# Mutating an antibody Fv against a DUF4406 protein

The target is a DUF4406 domain-containing protein from Agathobaculum.

Target sequence: MKWIYICSPLRGDYEANTAAAIRYCREVAMQGDFPVAPHIYCPRFLDDTKLEERKRGMAIGAELLELCSEVHVYGDYISEGMQAEIRQAEALGIAVRYVRGGRA

Starting Fv, numbered sequentially along each chain: VH: QVQLQQSGTELMRPGASVKISCKAFGYTFTEHIINWMKQRPGQGLDWIGYIHADDGEATNNRKFKGKATLTVDRSSSTAYMELSSLTSEDSAVYYCARQDNDTSAMDYWGQGTLVTVSA VL: DIVLTQSPTYLAVSLGQRATISCRASESALFNDIYRLHWYQQKPGQPPKLLIYRASTLQSGIPARFSGSGSRTDFTLTINPVETDDVATYYCQQYKKFQYTFGSGTKLEIK

This is the structural model for those sequences.
């Protein structure tokens, strides 16, 4: 069972992006792998608009990314937050895979 | 004292783009969020989005997707909002406001920027 | 999105009397034990001004005749006693998660 970090948009259209991220998680889980998606997990208990809580959420995400075997990147637009996750994965030698979604 | 100064009135043609500035004074710019609001004459307030001044990550109202782009320049303590593909529906007063990190309330507002798009 | 319904749209109150403005949210404004609702005052030609934050906490510099109350979906701004300086439009605003909304506004006048 591989741990797969889900790198996908959240901001902009939060509800649509959260629904998409949930679908990506389901796809990974149904393949027999462990989907890791802190960007849809942390907002359930952390307020991203408060600086301290935003930093704690980012730290949780960074720790979880470090434990993943791969980072899977979804969407045509790569936000600054997603770029930071990709850079972290590259610095750690974690494989980055770009997934073309959106056909379904 | 805390103050937000917005750029002046904009008279625009349909199809053009405009960039409105919001310069912050009297506080540490990167410690607070900047919100943007739209208010058409005689009407209520529409939230456009907010931007984290520390890293420039923005969250937009779905209603303004593709219309409004939020940015910051930390070196000048200035937030920007760009409106694209202007139509008469974009004619309004636009406000920036600081969202206080402690209270989460918009405790200081800019004076507003009137944008008028000719028919 | 959380829809905020304010009532009444228009309110006329005699000087010295109580004004009561209602804001009803389409779903609970509660997140992490905080009601995520603020109240603002806007006078003609001016930007909005913060009155009450987190449903019931009075902003510094705002007179004690303003108060906020409520829970979950039902929130109230009270002005008692009403003074001439209070002629304005009042807005509630929610900031739960990533999609903020404003109420439609209540215009207060002196009869």
């Amino acid at each position: 069972m591989k741990w797969i970090y889900i790198c996908s948009p959240l901001r902009g259209d939060y509800e649509a992006n959260t629904a998409a991220a949930i679908r990506y998680c389901r796809e990974v889980a149904m393949q027999g792998d462990f989907p890791v998606a802190p960007h849809i997990y942390c907002p359930r208990f952390l307020d991203d608009t408060k600086l301290e809580e935003r930093k704690r959420g980012m730290a949780i995400g960074a720790e979880l990314l470090e434990l993943c075997s791969e980072v899977h990147v979804y969407g045509d637009y790569i936000s600054e937050g997603m770029q930071a996750e990709i850079r972290q994965a590259e610095a750690l030698g974690i494989a980055v895979r770009y997934v073309r979604g959106g056909r379904a | 004292q805390v103050q937000l100064q917005q750029s002046g009135t904009e008279l625009m043609r349909p199809g053009a783009s405009v960039k409105i500035s919001c310069k912050a004074f009297g506080y540490t710019f990167t410690e607070h969020i900047i919100n943007w609001m739209k208010q058409r004459p005689g009407q209520g307030l529409d939230w456009i989005g907010y931007i984290h001044a520390d890293d420039g990550e923005a969250t937009n109202n779905r209603k303004f997707k593709g219309k409004a782009t939020l940015t910051v320049d930390r070196s000048s303590s200035t937030a920007y909002m760009e409106l694209s593909s202007l139509t008469s529906e974009d004619s309004a007063v636009y406000y920036c406001a600081r969202q206080d990190n402690d209270t989460s309330a918009m405790d200081y507002w800019g004076q507003g920027t009137l944008v008028t798009v000719s028919a | 999105d959380i829809v905020l319904t304010q009532s009444p749209t228009y309110l006329a109150v005699s000087l010295g009397q109580r004004a009561t403005i209602s804001c009803r949210a389409s779903e609970s404004a509660l997140f992490n034990d905080i009601y995520r609702l603020h109240w603002y005052q806007q006078k003609p030609g001016q930007p909005p001004k913060l009155l009450i934050y987190r449903a019931s906490t009075l902003q510094s510099g705002i007179p004690a005749r303003f108060s906020g109350s409520g829970s979950r979906t039902d929130f109230t701004l009270t002005i008692n006693p009403v003074e001439t300086d209070d002629v304005a439009t009042y807005y509630c605003q929610q900031y739960k998660k990533f999609q903020y909304t404003f109420g439609s506004g209540t215009k207060l006048e002196i009869k």

All structures and binding changes here are computed predictions, not laboratory measurements.

## 1. Light Ile34

What is the verdict on lysine in place of light Ile34? Favorable: predicted binding is stronger, and this mutant becomes the parent sequence. Neither residue steadily touches the target, so the effect may be indirect. Elsewhere, heavy Tyr50 and His52 gain hydrogen bonds to target Asp48, as does heavy Gln99 to target Thr49.

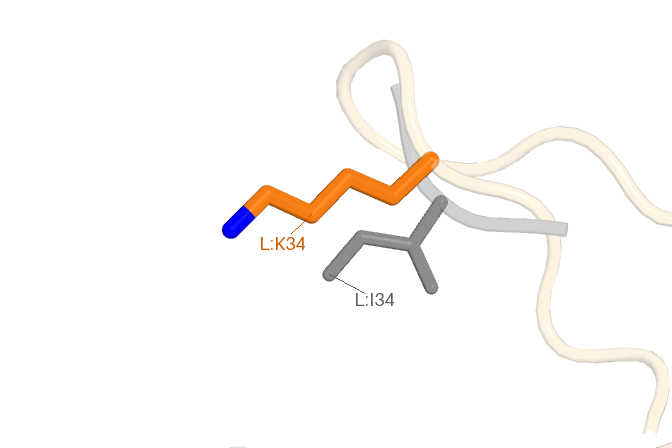
Lysine in place of light Ile34, with the old side chain gray, the new one orange and no target residue (blue in other close-ups) near enough to draw. Only one of the repeated predictions is pictured each time, with dashes for its possible hydrogen bonds; the text goes by what most predictions agree on, which may be fewer bonds.

## 2. Heavy His52

Does phenylalanine in place of heavy His52 gain or lose affinity? It loses predicted affinity and is dropped. Both rings rest against target Thr49 and Arg54, but phenylalanine cannot make histidine's hydrogen bond to the target Asp48 backbone, which probably explains the loss.

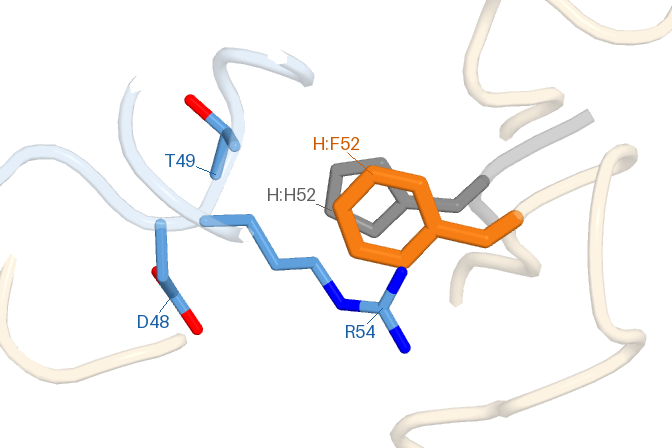
Phenylalanine in place of heavy His52, with target Asp48, Thr49 and Arg54.

## 3. Heavy Asn101 and light Glu27

Does binding survive intact with serine in place of heavy Asn101 and glutamine in place of light Glu27? No, it is predicted to weaken, so the parent sequence stays. The shorter serine loses a hydrogen bond to the target Leu51 backbone. Glutamine removes a negative charge near target Glu15, which would ordinarily help, but the mutations cannot be judged separately.

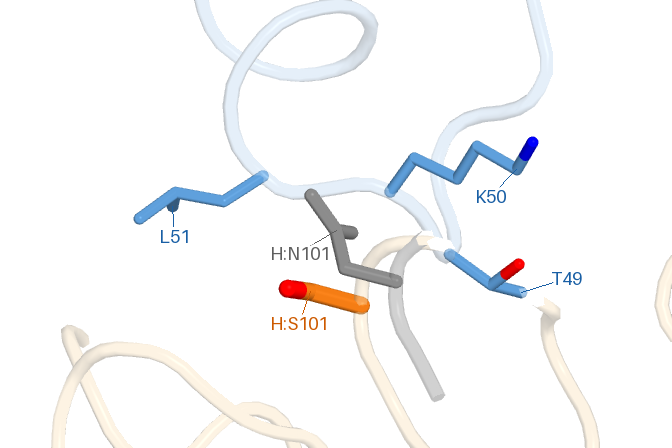
Serine in place of heavy Asn101, with target Thr49, Lys50 and Leu51.

## 4. Heavy Ile33 and light Asn32

With tryptophan in place of heavy Ile33 and glycine in place of light Asn32, does binding match, exceed or fall short of the parent sequence's? Predicted binding falls far short, and neither is kept. Isoleucine sits against target Thr49, whereas bulky tryptophan meets target Arg11 and Arg54, and heavy Tyr50 and His52 lose their hydrogen bonds to target Asp48. Glycine also gives up a hydrogen bond to the target Phe45 backbone.

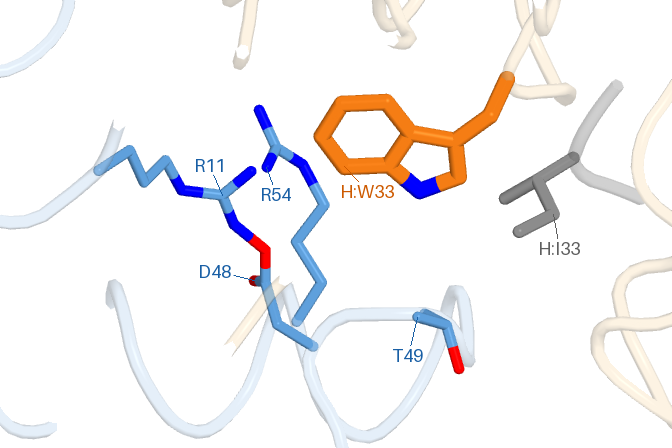
Tryptophan in place of heavy Ile33, with target Arg11, Asp48, Thr49 and Arg54.

## 5. Heavy Ser104

Does asparagine in place of heavy Ser104 hurt binding? No, it is predicted to be essentially neutral, and serine stays. Both uncharged side chains only graze target Asp47 and Lys50.

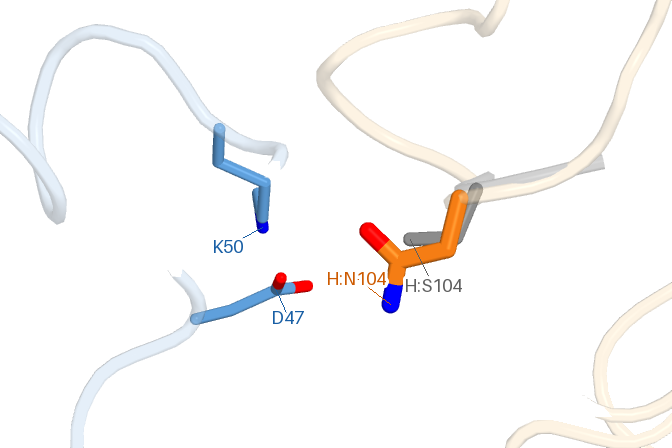
Asparagine in place of heavy Ser104, with target Asp47 and Lys50.

## 6. Heavy Asp54 and Thr59

How does affinity change with asparagine in place of heavy Asp54 and arginine in place of heavy Thr59? Predicted affinity falls, and the mutant is set aside. Asparagine makes fuller contact with target Leu51. Arginine forms a salt bridge with target Asp48, but replaces threonine's hydrogen bond to target Arg11 with a likely repulsion that may outweigh the gains.

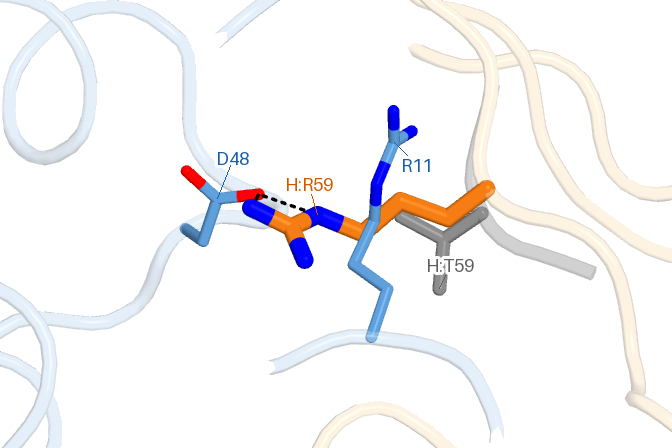
Arginine in place of heavy Thr59, with target Arg11 and Asp48.

## 7. Heavy Ile33 and light Tyr100

What is the verdict on aspartate in place of heavy Ile33 and phenylalanine in place of light Tyr100? Unfavorable: modelled binding is weaker, and the parent sequence stands. Both positions lose contact with target Thr49, as does heavy Tyr50. A looser fit around that threonine is a plausible cause.

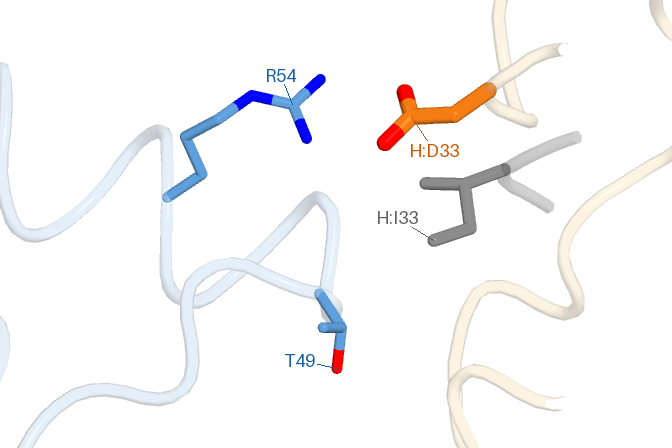
Aspartate in place of heavy Ile33, with target Thr49 and Arg54.

## 8. Heavy Glu57 and light Tyr100

Does a mutant with aspartate in place of heavy Glu57 and phenylalanine in place of light Tyr100 gain or lose affinity? It gains predicted affinity, and both mutations carry forward. The shorter acid keeps the salt bridges to target Arg11 and Arg54, perhaps with less flexibility to lose on binding, while heavy Asp54 settles against target Leu51. This time phenylalanine stays on target Thr49, suggesting that aspartate at heavy 33 is the previous mutant's problem.

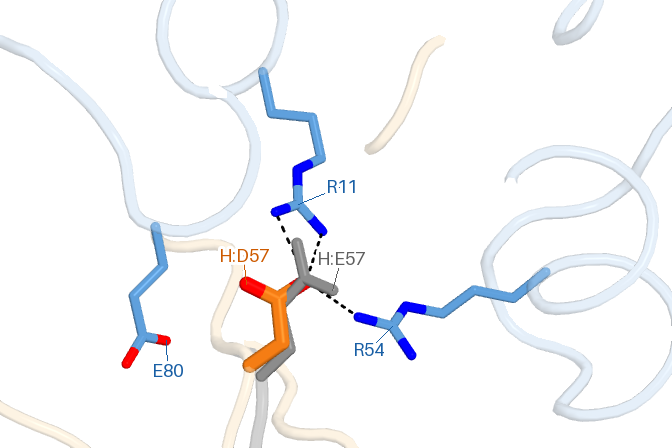
Aspartate in place of heavy Glu57, with target Arg11, Arg54 and Glu80.

## 9. Heavy Asn101

Does binding survive leucine in place of heavy Asn101? Yes, it is predicted to remain intact, though the mutation is not adopted. A hydrogen bond from asparagine's backbone to target Lys50 gives way to a glancing contact, so that bond appears dispensable.

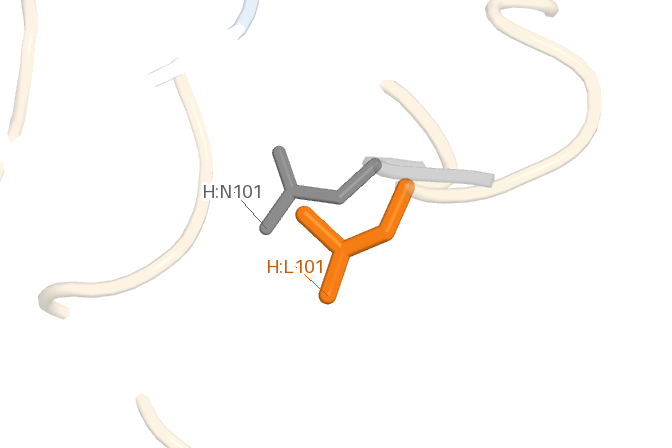
Leucine in place of heavy Asn101, with no target residue near enough to draw.

## 10. Heavy Gly56 and Ser104

With arginine in place of heavy Gly56 and glutamate in place of heavy Ser104, does binding match, exceed or fall short of the parent sequence's? Computed binding exceeds it, and both are kept. Heavy 56 has no lasting target contact before or after. Glutamate turns serine's hydrogen bond to target Lys50 into a salt bridge, despite lying near target Asp47, and heavy Asp54 now pairs with target Lys55. Better charge matching may explain the gain, though neither mutation is tested alone.

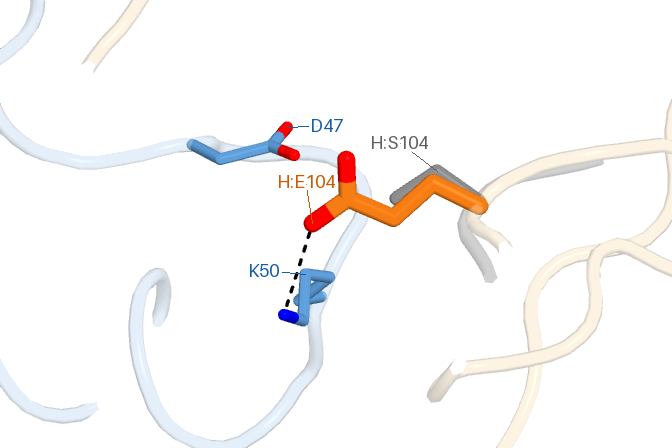
Glutamate in place of heavy Ser104, with target Asp47 and Lys50.

## 11. Heavy Asp57 and light Phe31

Do tryptophan in place of heavy Asp57 and tyrosine in place of light Phe31 hurt binding? Yes, predicted binding suffers greatly, and both are discarded. Tryptophan touches target Arg11 and Arg54 but cannot form aspartate's salt bridges. Tyrosine trades much of phenylalanine's packing along target Arg44 to Asp47 for hydrogen bonds to the backbone of target Pro43 and Leu46. Either exchange could be costly.

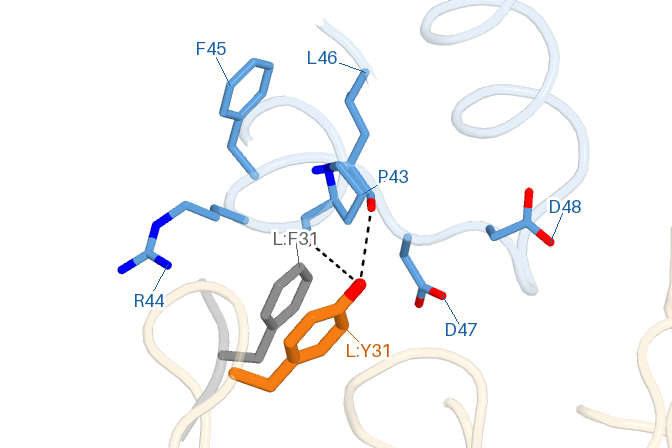
Tyrosine in place of light Phe31, with target Pro43 through Asp48.

## 12. Heavy Thr59 and light Arg36

What happens to affinity with proline in place of heavy Thr59 and leucine in place of light Arg36? Predicted affinity falls, leaving the parent sequence unchanged. Proline still touches target Arg11 but loses the hydrogen bond. Leucine gives up a salt bridge to target Asp47 and a hydrogen bond to target Thr49. Nonpolar side chains seem poor partners for these polar groups.

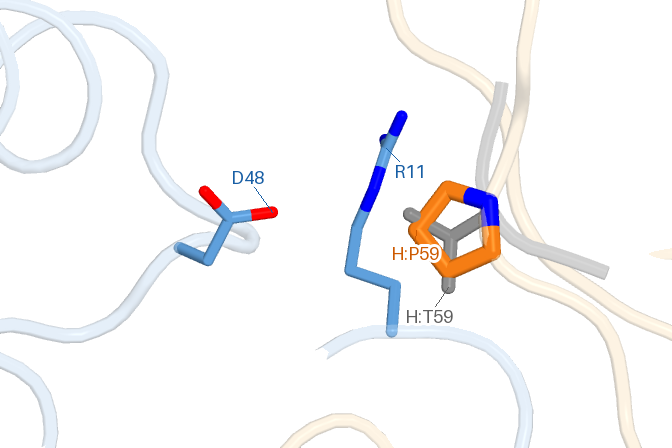
Proline in place of heavy Thr59, with target Arg11 and Asp48.

## 13. Light Asn32 and Tyr95

What is the verdict on glutamine in place of light Asn32 and isoleucine in place of light Tyr95? Unfavorable: predicted binding is much weaker, and neither carries forward. Glutamine preserves the hydrogen bond to the target Phe45 backbone, whereas isoleucine loses tyrosine's contact with target Thr49. The missing ring is the likelier cause, although light Phe31 also slips off target Leu46.

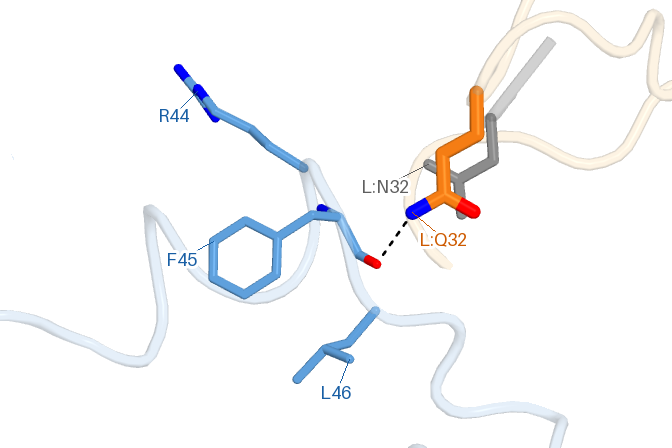
Glutamine in place of light Asn32, with target Arg44, Phe45 and Leu46.

## 14. Heavy Glu31 and Asp57

Does a mutant with aspartate in place of heavy Glu31 and proline in place of heavy Asp57 gain or lose affinity? It loses modelled affinity and is dropped. Heavy 31 gives up only a faint contact with target Leu51. Proline probably matters more: the salt bridges to target Arg11 and Arg54 vanish, and heavy Arg56 brings positive charge beside the latter.

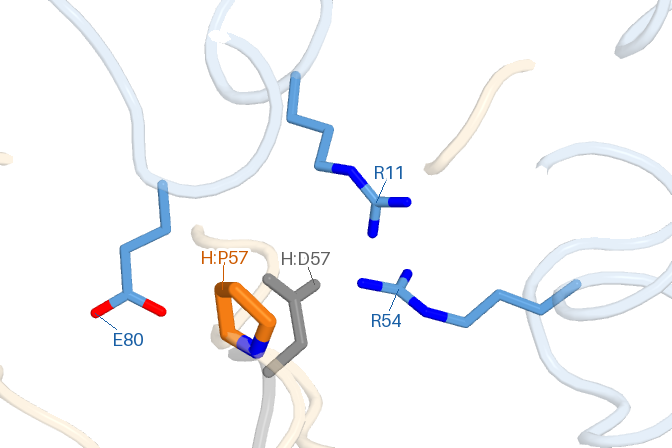
Proline in place of heavy Asp57, with target Arg11, Arg54 and Glu80.

## 15. Heavy Ile33 and His52

Does binding survive intact with lysine in place of heavy Ile33 and valine in place of heavy His52? No, it is predicted to weaken sharply, and the parent sequence stays. Both positions leave target Thr49, and histidine's hydrogen bond to the target Asp48 backbone disappears. Lysine's new salt bridge and hydrogen bond to that aspartate apparently cannot compensate.

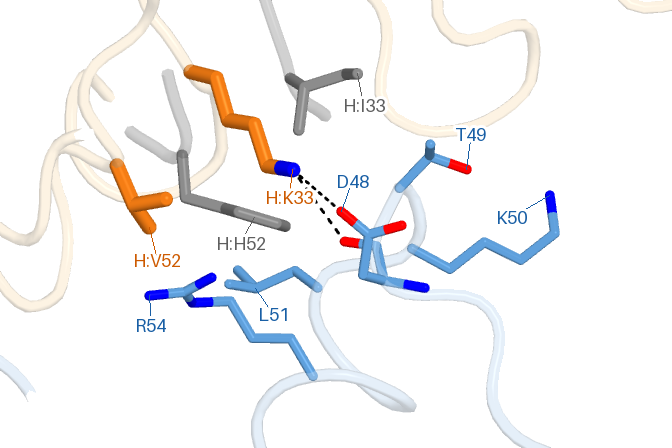
Lysine in place of heavy Ile33 and valine in place of heavy His52, with target Asp48 through Leu51 and Arg54.

## 16. Heavy Glu104 and light Arg36

With arginine in place of heavy Glu104 and glutamine in place of light Arg36, does binding match, exceed or fall short of the parent sequence's? Predicted binding falls far short, and neither is kept. Glutamine loses the bonds to target Asp47 and Thr49. The new arginine takes over pairing with target Asp47, but probably repels target Lys50, glutamate's former partner.

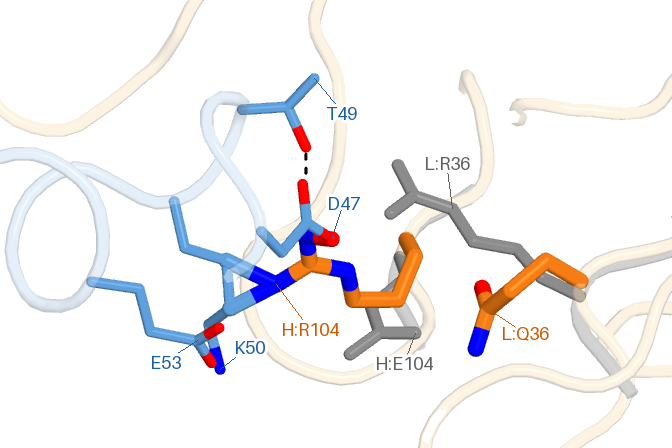
Arginine in place of heavy Glu104 and glutamine in place of light Arg36, with target Asp47, Thr49, Lys50 and Glu53.

## What this target wants from a binder

The best design is mutant 10, carrying light Lys34 and Phe100 with heavy Arg56, Asp57 and Glu104. It is predicted to bind far better than the starting Fv, and its interface is modelled with confidence.

Final sequence: VH: QVQLQQSGTELMRPGASVKISCKAFGYTFTEHIINWMKQRPGQGLDWIGYIHADDRDATNNRKFKGKATLTVDRSSSTAYMELSSLTSEDSAVYYCARQDNDTEAMDYWGQGTLVTVSA VL: DIVLTQSPTYLAVSLGQRATISCRASESALFNDKYRLHWYQQKPGQPPKLLIYRASTLQSGIPARFSGSGSRTDFTLTINPVETDDVATYYCQQYKKFQFTFGSGTKLEIK

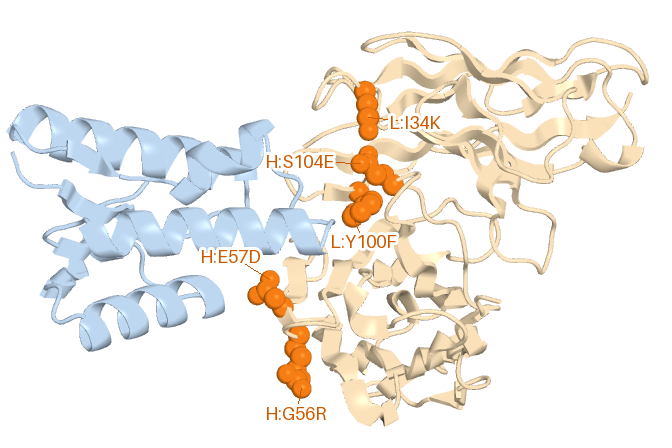
The final complex, with the target pale blue, the binder pale orange and side chains that differ from the start as orange spheres.

The predictions favor a close fit around target Thr49, supplied by the branched, nonpolar heavy Ile33 and the rings of heavy Tyr50, heavy His52, light Tyr95 and light Phe100. Heavy 52 does best with a side chain that also hydrogen-bonds to the target Asp48 backbone. Alongside, light Phe31 and Phe98 provide aromatic packing, and the amide of light Asn32 holds the target Phe45 backbone.

They also favor matching charges: a short acid at heavy 57 for target Arg11 and Arg54, acids at heavy 54 and 104 for target Lys55 and Lys50 respectively, and arginine at light 36 for target Asp47. Small, polar threonine suits heavy 59 beside target Arg11, while heavy 101 tolerates leucine.

The predictions disfavor bulk or charge at heavy 33, nonpolar residues at heavy 52 or 57, positive charge at heavy 59 or 104, and removal of light Arg36 or Tyr95. Most of these preferences come from paired mutations, so each residue's share remains an inference.